Mutating a minibinder against DinB

The target is the putative damage-inducible protein DinB from Actinomycetes, possibly one domain of it: MHQETGLVSIPKVTDLPPDPNVGSGERQMLTEFLDYYRAVIRRKVEGVSDEALKQSISPSTMTLGGLLKHLAFVEDYWFSFRLLGQEPSEPWRSAPWDDDPDWDWSSAATDTGAEIMALYDESVDASRKVQLDTSDLDAQVVQPINGQEDMSYRWVLVHMIEEYARHAGHADLLRERIDGQTGD

Starting binder: SEEERRELIRRIERRIRRLAELDPEAAAEAAREFERIRRGNLRDLYVALFNLRELRLEARRRAEAARAR

This is the structural model for those sequences.
């Protein structure tokens, strides 16, 4: 009965969180939707080889590895940089954005899956600390985009859900191409 | 550091020039804002750098929409 030993060698795939609570207040609901998609995206990358993380679906150059690294960037950008007012974290601070505007995506080609996953997890952890310390959905971001000085924490949460939901669709197709996995 | 400041200034000036190719009025406004913060802390320079990225992306989207008409 070797099937039990296969279970030990496979890390537990991140259990999806329960569906967001339909009766929760706005802050809890937005937070639960964001965490749901964080788990969905993370699950799509788990167990994928470094080589498969670099596969794309022509004519798009989007890869599953690049997608996760991009989401690590937008976590830092919206929660740490814009909302909390910190300087950008590495590698984003030093990145050659002028030479490659899509560096967050393209640079994943030289990373291992473990490196990308660690960066993503660190970014999400930092964002969650900011979220725990920010109770007022109407709180204005510390570092708004010019002409958008009224930007709120509520807007950031909704925008992050939008980012994740759109990219979850991309991740579904990329993962299906790699090994046939479908669903959340 | 002072070297990091000089590099940020070069990057910001480059992005203003690239923005001017698509939206000269936005580039002129960004240049005025940059002059106010040039000697400020590095955080303000990084904010300016990323704001210019957003402005350039928006300008490119507008240019693409105009071609589709």
């Amino acid at each position: 009965m070797h099937q039990e030993t296969g279970l030990v060698s496979i890390p537990k795939v991140t259990d999806l969180p329960p569906d967001p609570n339909v009766g929760s207040g706005e802050r809890q609901m937005l937070t639960e939707f964001l965490d749901y998609y964080r788990a969905v995206i993370r699950r799509k990358v788990e167990g994928v080889s470094d080589e498969a993380l670099k596969q794309s679906i022509s004519p798009s150059t989007m890869t599953l590895g690049g997608l996760l690294k991009h989401l690590a960037f937008v976590e830092d950008y919206w929660f740490s940089f814009r909302l909390l007012g910190q300087e950008p974290s590495e590698p984003w601070r030093s990145a050659p954005w002028d030479d490659d505007p899509d560096w967050d995506w393209s640079s994943a080609a030289t990373d291992t899956g473990a490196e990308i996953m660690a960066l993503y997890d660190e970014s999400v952890d930092a964002s969650r600390k900011v979220q725990l310390d920010t109770s007022d959905l109407d709180a204005q971001v510390v570092q708004p985009i010019n002409g958008q000085e009224d930007m709120s924490y509520r807007w950031v949460l909704v925008h992050m859900i939008e980012e994740y939901a759109r990219h979850a669709g991309h991740a579904d197709l990329l993962r299906e191409r790699i090994d046939g996995q479908t669903g959340d | 550091s002072e070297e990091e400041r000089r590099e940020l200034i070069r990057r910001i000036e480059r992005r203003i020039r690239r923005l001017a190719e698509l939206d000269p009025e936005a580039a002129a406004e960004a240049a005025r804002e940059f002059e106010r913060i040039r000697r400020g802390n590095l955080r303000d320079l990084y904010v300016a750098l990323f704001n210019l990225r957003e402005l350039r992306l928006e300008a490119r989207r507008r240019a693409e929409a105009a071609r589709a008409r």

All structures and effects here come from computation, and none from experiment.

The first mutant changes the binder by E4G in helix 1 and L42Y and R53N in helix 3. The starting design has no reliable docked position, so the old residues have no known partners. Computed binding goes down. The mutant doesn't dock convincingly either, leaving no contacts to explain why.

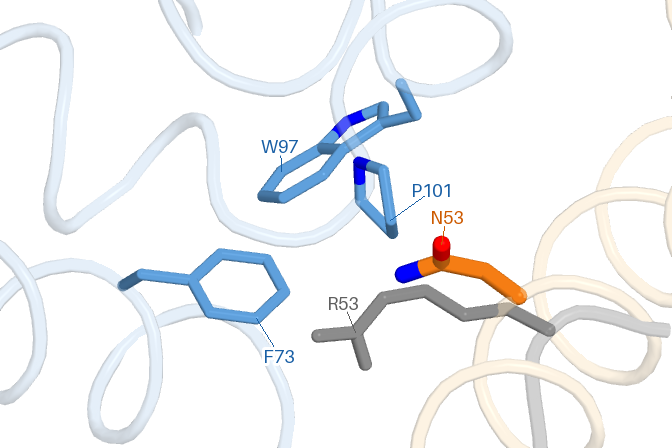
R53N near target F73, W97 and P101, with the old side chain gray, the new one orange and target residues blue. Only one of the repeated predictions is pictured each time, with dashes for its possible hydrogen bonds; the discussion ignores those that don't recur across predictions.

Again from the start, E4S and R53Y replace the same unplaced glutamate and arginine. This pair scores below the incumbent, and its placement is too uncertain to suggest a cause.

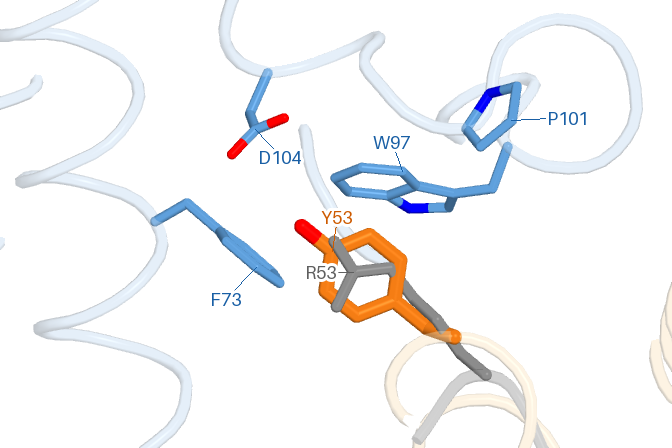
R53Y near target F73, W97, P101 and D104.

L42V, R53A and R60K shorten helix 3 side chains that have no established partners. The score is about level and the binding mode stays unresolved, so the starting design remains the incumbent.

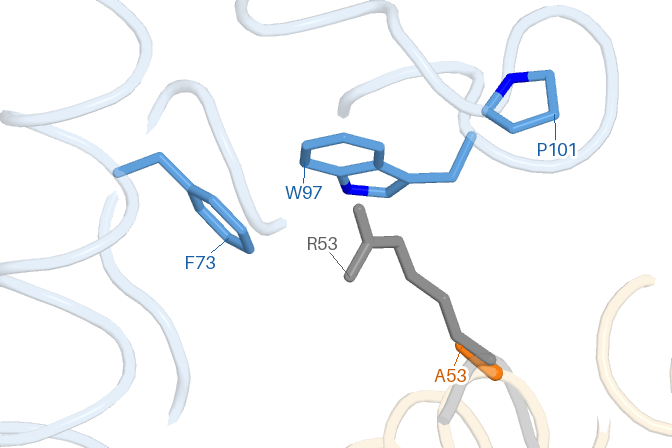
R53A near target F73, W97 and P101.

Next come R11Q in helix 1 and Y46F and R56F in helix 3, all still without assignable contacts. The modelled interaction gets much stronger, and this becomes the incumbent, with a well-defined complex. Binder Q11 hydrogen-bonds to the target backbone at A95, W97 and D98. Binder F46 lies against target E87, P88 and R93, and binder F56 against target P101. An amide suits exposed backbone and phenyl rings suit prolines, but no single mutation can be credited.

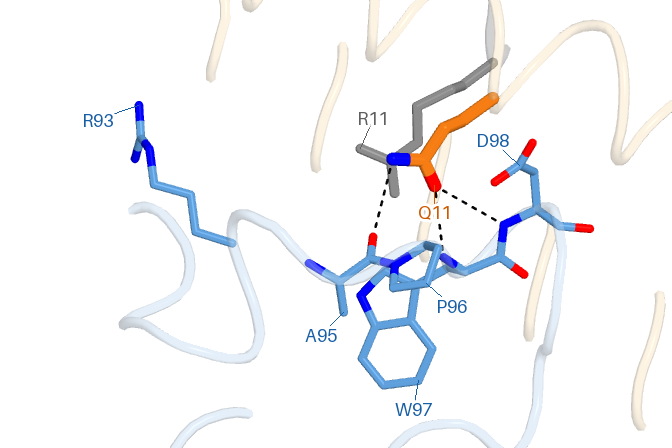
R11Q with target R93, A95, P96, W97 and D98.

E7R and R14T in helix 1 come with A31G in helix 2. Binder E7 sits near the like-charged target D98, binder R14 forms salt bridges with target D98 and D99, and binder A31 has no lasting contact. Computed binding goes up, and all three are kept. Binder R7 hydrogen-bonds to target R93's backbone, binder T14 still touches target D98, and binder Q11 trades its backbone bonds at target W97 and D98 for D98's side chain. Relieving the repulsion may outweigh losing the salt bridges.

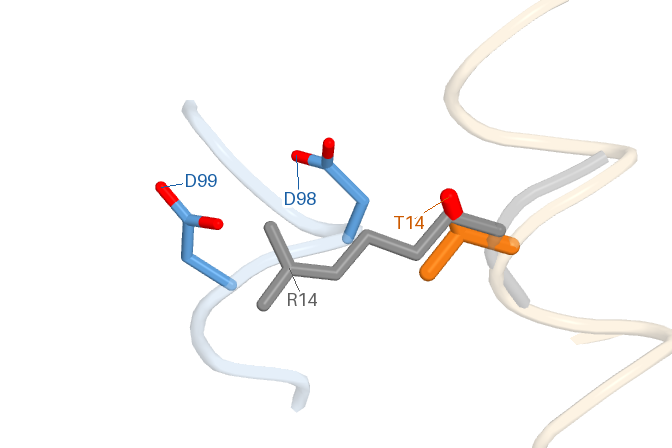
R14T with target D98 and D99.

R7N, F46V and E54P alter that bond to target R93, the ring against target E87, P88 and R93, and a glutamate that hydrogen-bonds to target Y77 and touches I145. The mutant is far inferior by the score and no longer docks reliably. Proline probably disrupts helix 3, though the smaller residues at binder positions 7 and 46 may contribute.

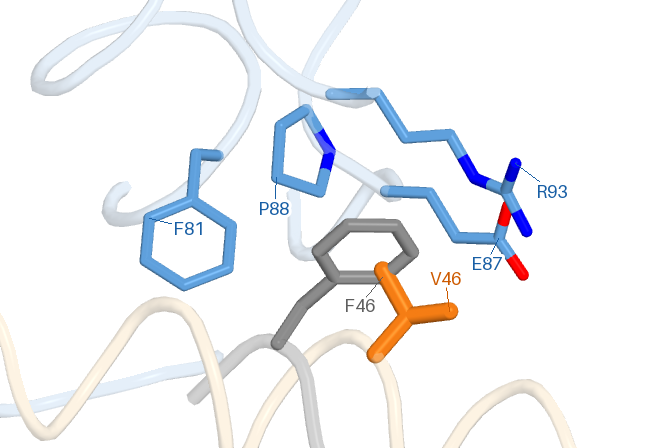
F46V with target F81, E87, P88 and R93.

Now consider E4D, L55F and R60F. Binder E4 pairs with target R93, binder R60 pairs with target D102, and binder L55 has no steady partner. Computed binding drops sharply. Binder D4 keeps its salt bridge, but neither phenylalanine engages the target, and binder R7 now sits close to the like-charged target R93. That repulsion and the lost D102 pairing are plausible costs, but hardly explain so large a fall.

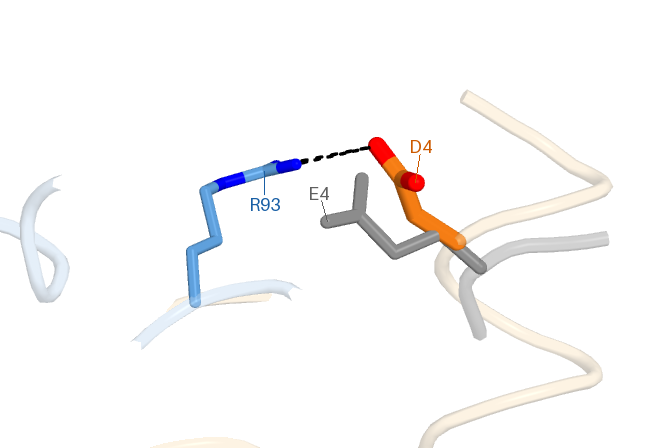
E4D with target R93.

The next set is Q11N, E54R and L57M. Binder Q11 bonds to target D98 and the A95 backbone, binder E54 bonds to target Y77, and binder L57 grazes target P101 and D102. The modelled interaction weakens. Binder N11 bonds only to target D98's backbone, binder R54 touches target I145 but loses Y77, and binder M57 still only grazes. The shorter amide may lack reach, and arginine may be unwelcome near target R82.

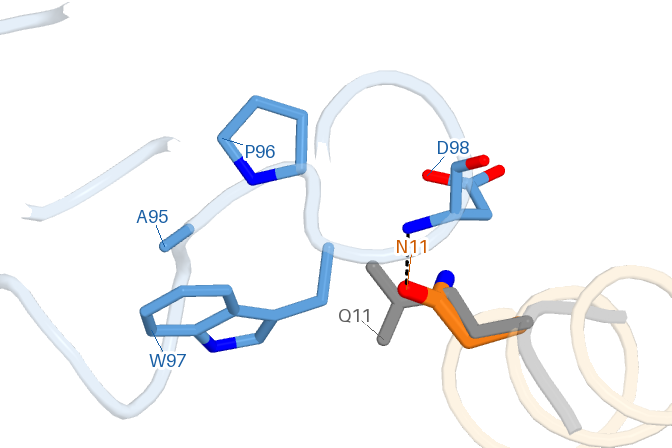
Q11N with target A95, P96, W97 and D98.

R18N replaces a binder arginine with no steady contact, while E54D shortens the partner of target Y77. Computed binding holds steady, and neither is adopted. Binder D54 keeps the Y77 bond, gives up target I145 and gains a salt bridge to target R82, so either acid seems to fit.

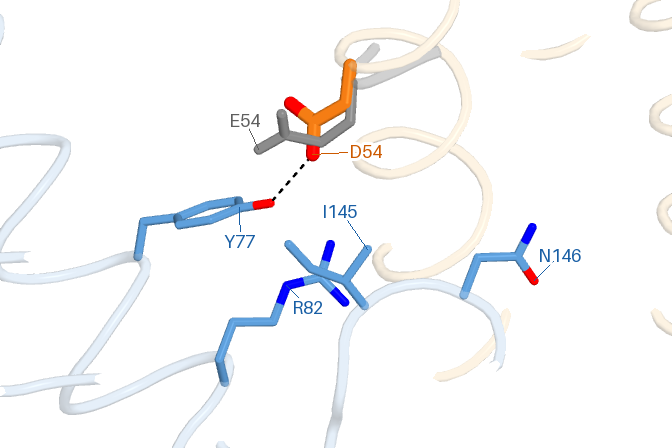
E54D with target Y77, R82, I145 and N146.

Q11M removes the amide bonded to target A95 and D98. With it come A30G, at a position without steady contact, and L42A, where leucine brushes target E87 and R93. The mutant scores about even, and the incumbent stays. Binder M11 lies along target P96, W97 and D98, and binder L49 settles against W97, so packing may compensate for the missing hydrogen bonds.

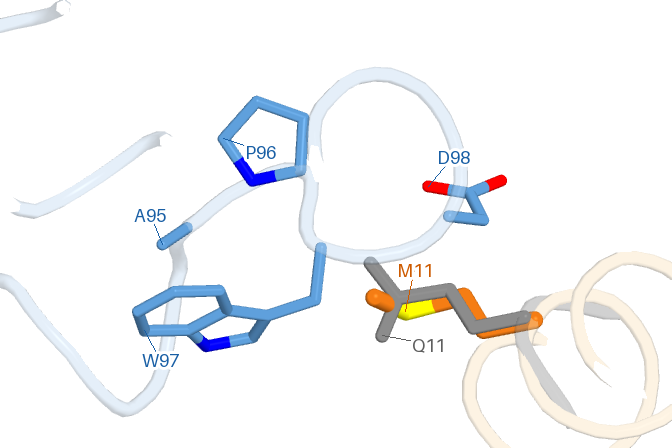
Q11M with target A95, P96, W97 and D98.

Q11E puts a charge on that same partner of target A95 and D98, and F46Y adds a hydroxyl to the ring against target E87, P88 and R93. Down goes computed binding. Binder Y46 gains a bond to target R93's backbone but loses E87, while binder E11 loses its hydrogen bonds and faces target D98. Repulsion from this acidic loop is a likely cost, though tyrosine may share the blame.

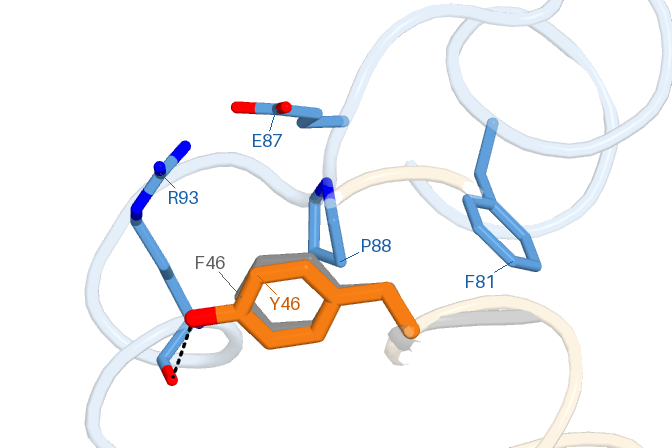
F46Y with target F81, E87, P88 and R93.

T14I and F46W enlarge the binder residues resting on target D98 and on target E87, P88 and R93, respectively. The modelled interaction is essentially unchanged, so neither is kept. Binder I14 still touches target D98, and binder W46 retains the old contacts while reaching target F81. There is apparently room for a bigger ring, without an evident reward.

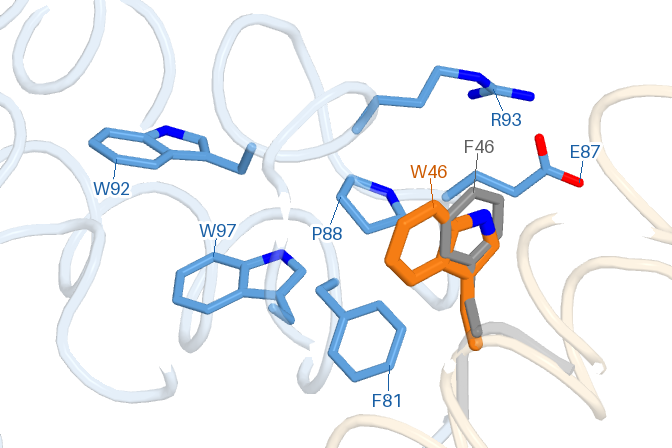
F46W with target F81, E87, P88, W92, R93 and W97.

R15V, F46V and F50E follow. Binder R15 bonds to the target backbone at W97 and D98 and touches P101, binder F46 covers target E87, P88 and R93, and binder F50 nestles among target F73, Y77, F81, P88 and W97. This scores far below the incumbent, and the docking becomes unreliable. A carboxylate in that aromatic pocket is the main suspect, although it isn't tested alone.

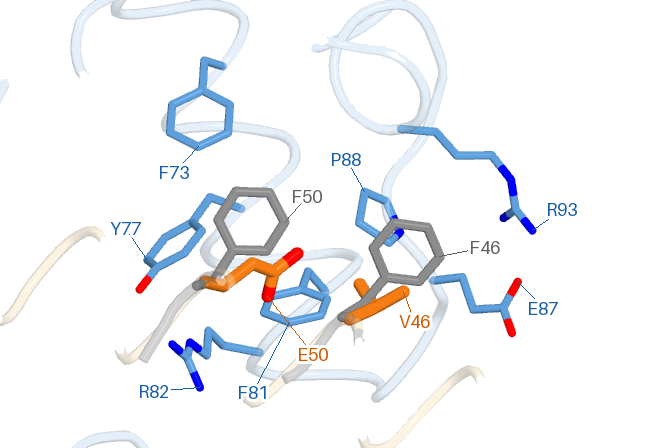
F50E and F46V laid onto the earlier design's pose, with target F73, Y77, F81, R82, E87, P88 and R93.

E4Q, F46L and R53Q change the partner of target R93, the ring on target P88, and an arginine that lies on target W97, bonds to the P101 backbone and pairs with D104. The modelled interaction gets much weaker. Binder Q4 loses its hold, binder L46 misses target P88, and binder Q53 keeps target P101 but loses W97 and D104. Shedding salt bridges and packing together probably adds up.

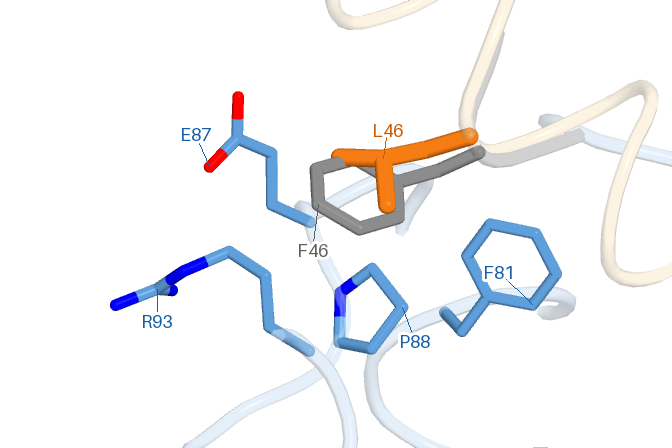
F46L with target F81, E87, P88 and R93.

R15L and R43L both swap arginine for leucine. Binder R15 bonds to the target backbone at W97 and D98, while binder R43 bonds to target Q143 and the G85 backbone and touches E87. The mutant is superior by the score and becomes the incumbent. Binder L43 sits against target F81, G85 and E87, and binder L15 against target D98. Binder R18 now bonds to the backbone of target D98 and D99, and binder L57 meets target P101. Extra nonpolar contact may help, with R18 taking over the loop bonding.

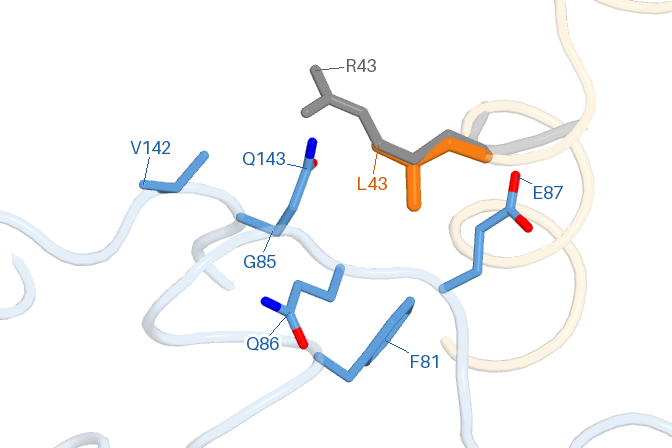
R43L with target F81, G85, Q86, E87, V142 and Q143.

Then come L43Y, L49M and R60E. Binder L43 rests on target F81, G85 and E87, binder L49 skims target W97, and binder R60 pairs with target D102. Computed binding hardly moves, and the incumbent stands. Binder Y43 bonds to target F81's backbone and extends to Q86 and Q143, binder M49 presses against target W97, and binder E60 loses the salt bridge. The gains and the loss may cancel.

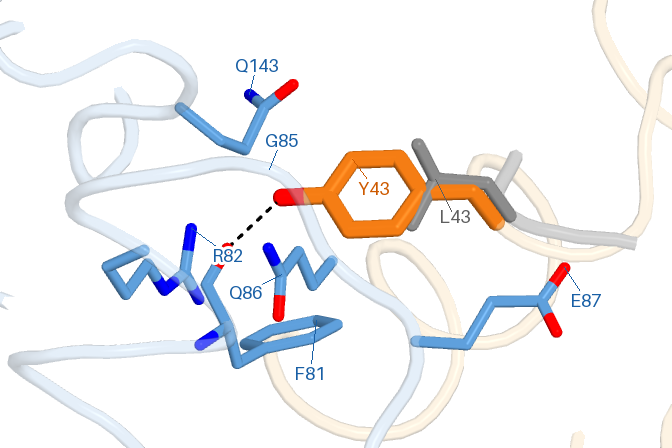
L43Y with target F81, R82, G85, Q86, E87 and Q143.

R7N, F46V and R53V shrink the residue bonded to target R93, the ring over target E87, P88 and R93, and the arginine spanning target W97, P101 and D104. The result is inferior by the score. Binder N7 disengages, binder V46 keeps only target P88, and binder V53 only target W97, so lost reach is the likely problem. The complex does persist, which points to E54P in the earlier docking failure with R7N and F46V, although the background differs.

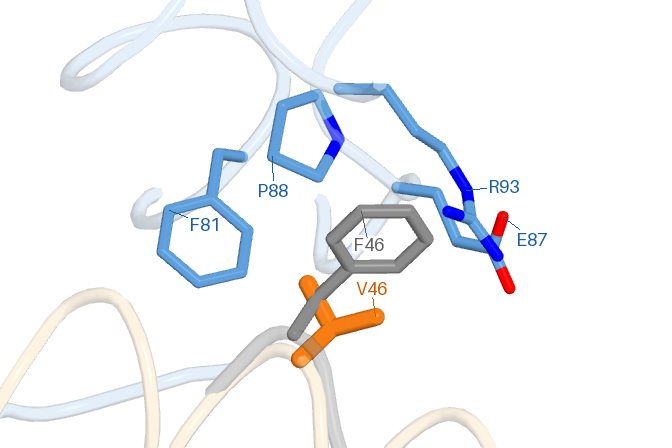
F46V with target F81, E87, P88 and R93.

The best design carries E7R, R11Q, R14T, R15L, A31G, R43L, Y46F and R56F. It scores far above the start and has a confidently predicted interface.

Final binder: SEEERRRLIRQIETLIRRLAELDPEAAAEAGREFERIRRGNLLDLFVALFNLRELFLEARRRAEAARAR

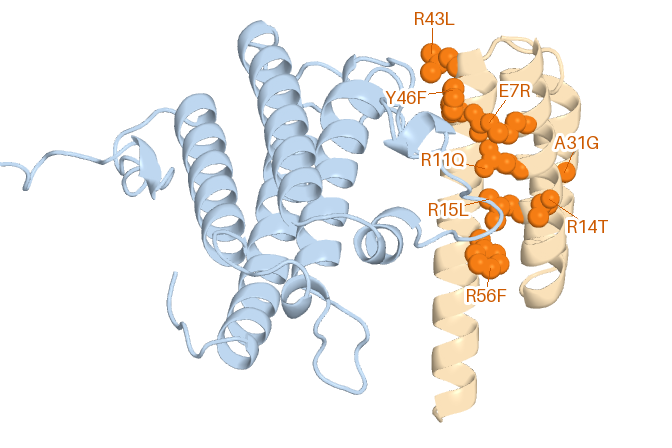
The final complex, with the target pale blue, the binder pale orange and side chains that differ from the start as orange spheres.

The predictions favor a nonpolar center on binder helix 3, with F50 in the target's pocket of F73, Y77, F81, P88 and W97. Beside it they favor phenylalanine or tryptophan at binder position 46 over target P88, and leucine or tyrosine at 43 against target F81. Binder F56 and L57 cover target P101.

Around that center, the modelled interface uses binder R53 to reach target W97 and D104, an acid at binder position 54 for target Y77, and binder N51 for target R82 and N146. Binder E4 and R7 hold target R93, while the pairing of binder R60 with target D102 looks negotiable. Along the target's A95 to D99 loop, the predictions favor uncharged residues at binder positions 11, 14 and 15, with R18 bonding to the backbone.

Since these mutations came in groups, the warnings are inferences: avoid acids facing target D98, charge in the aromatic pocket, proline within helix 3, and shrinking binder positions 46 and 53 together.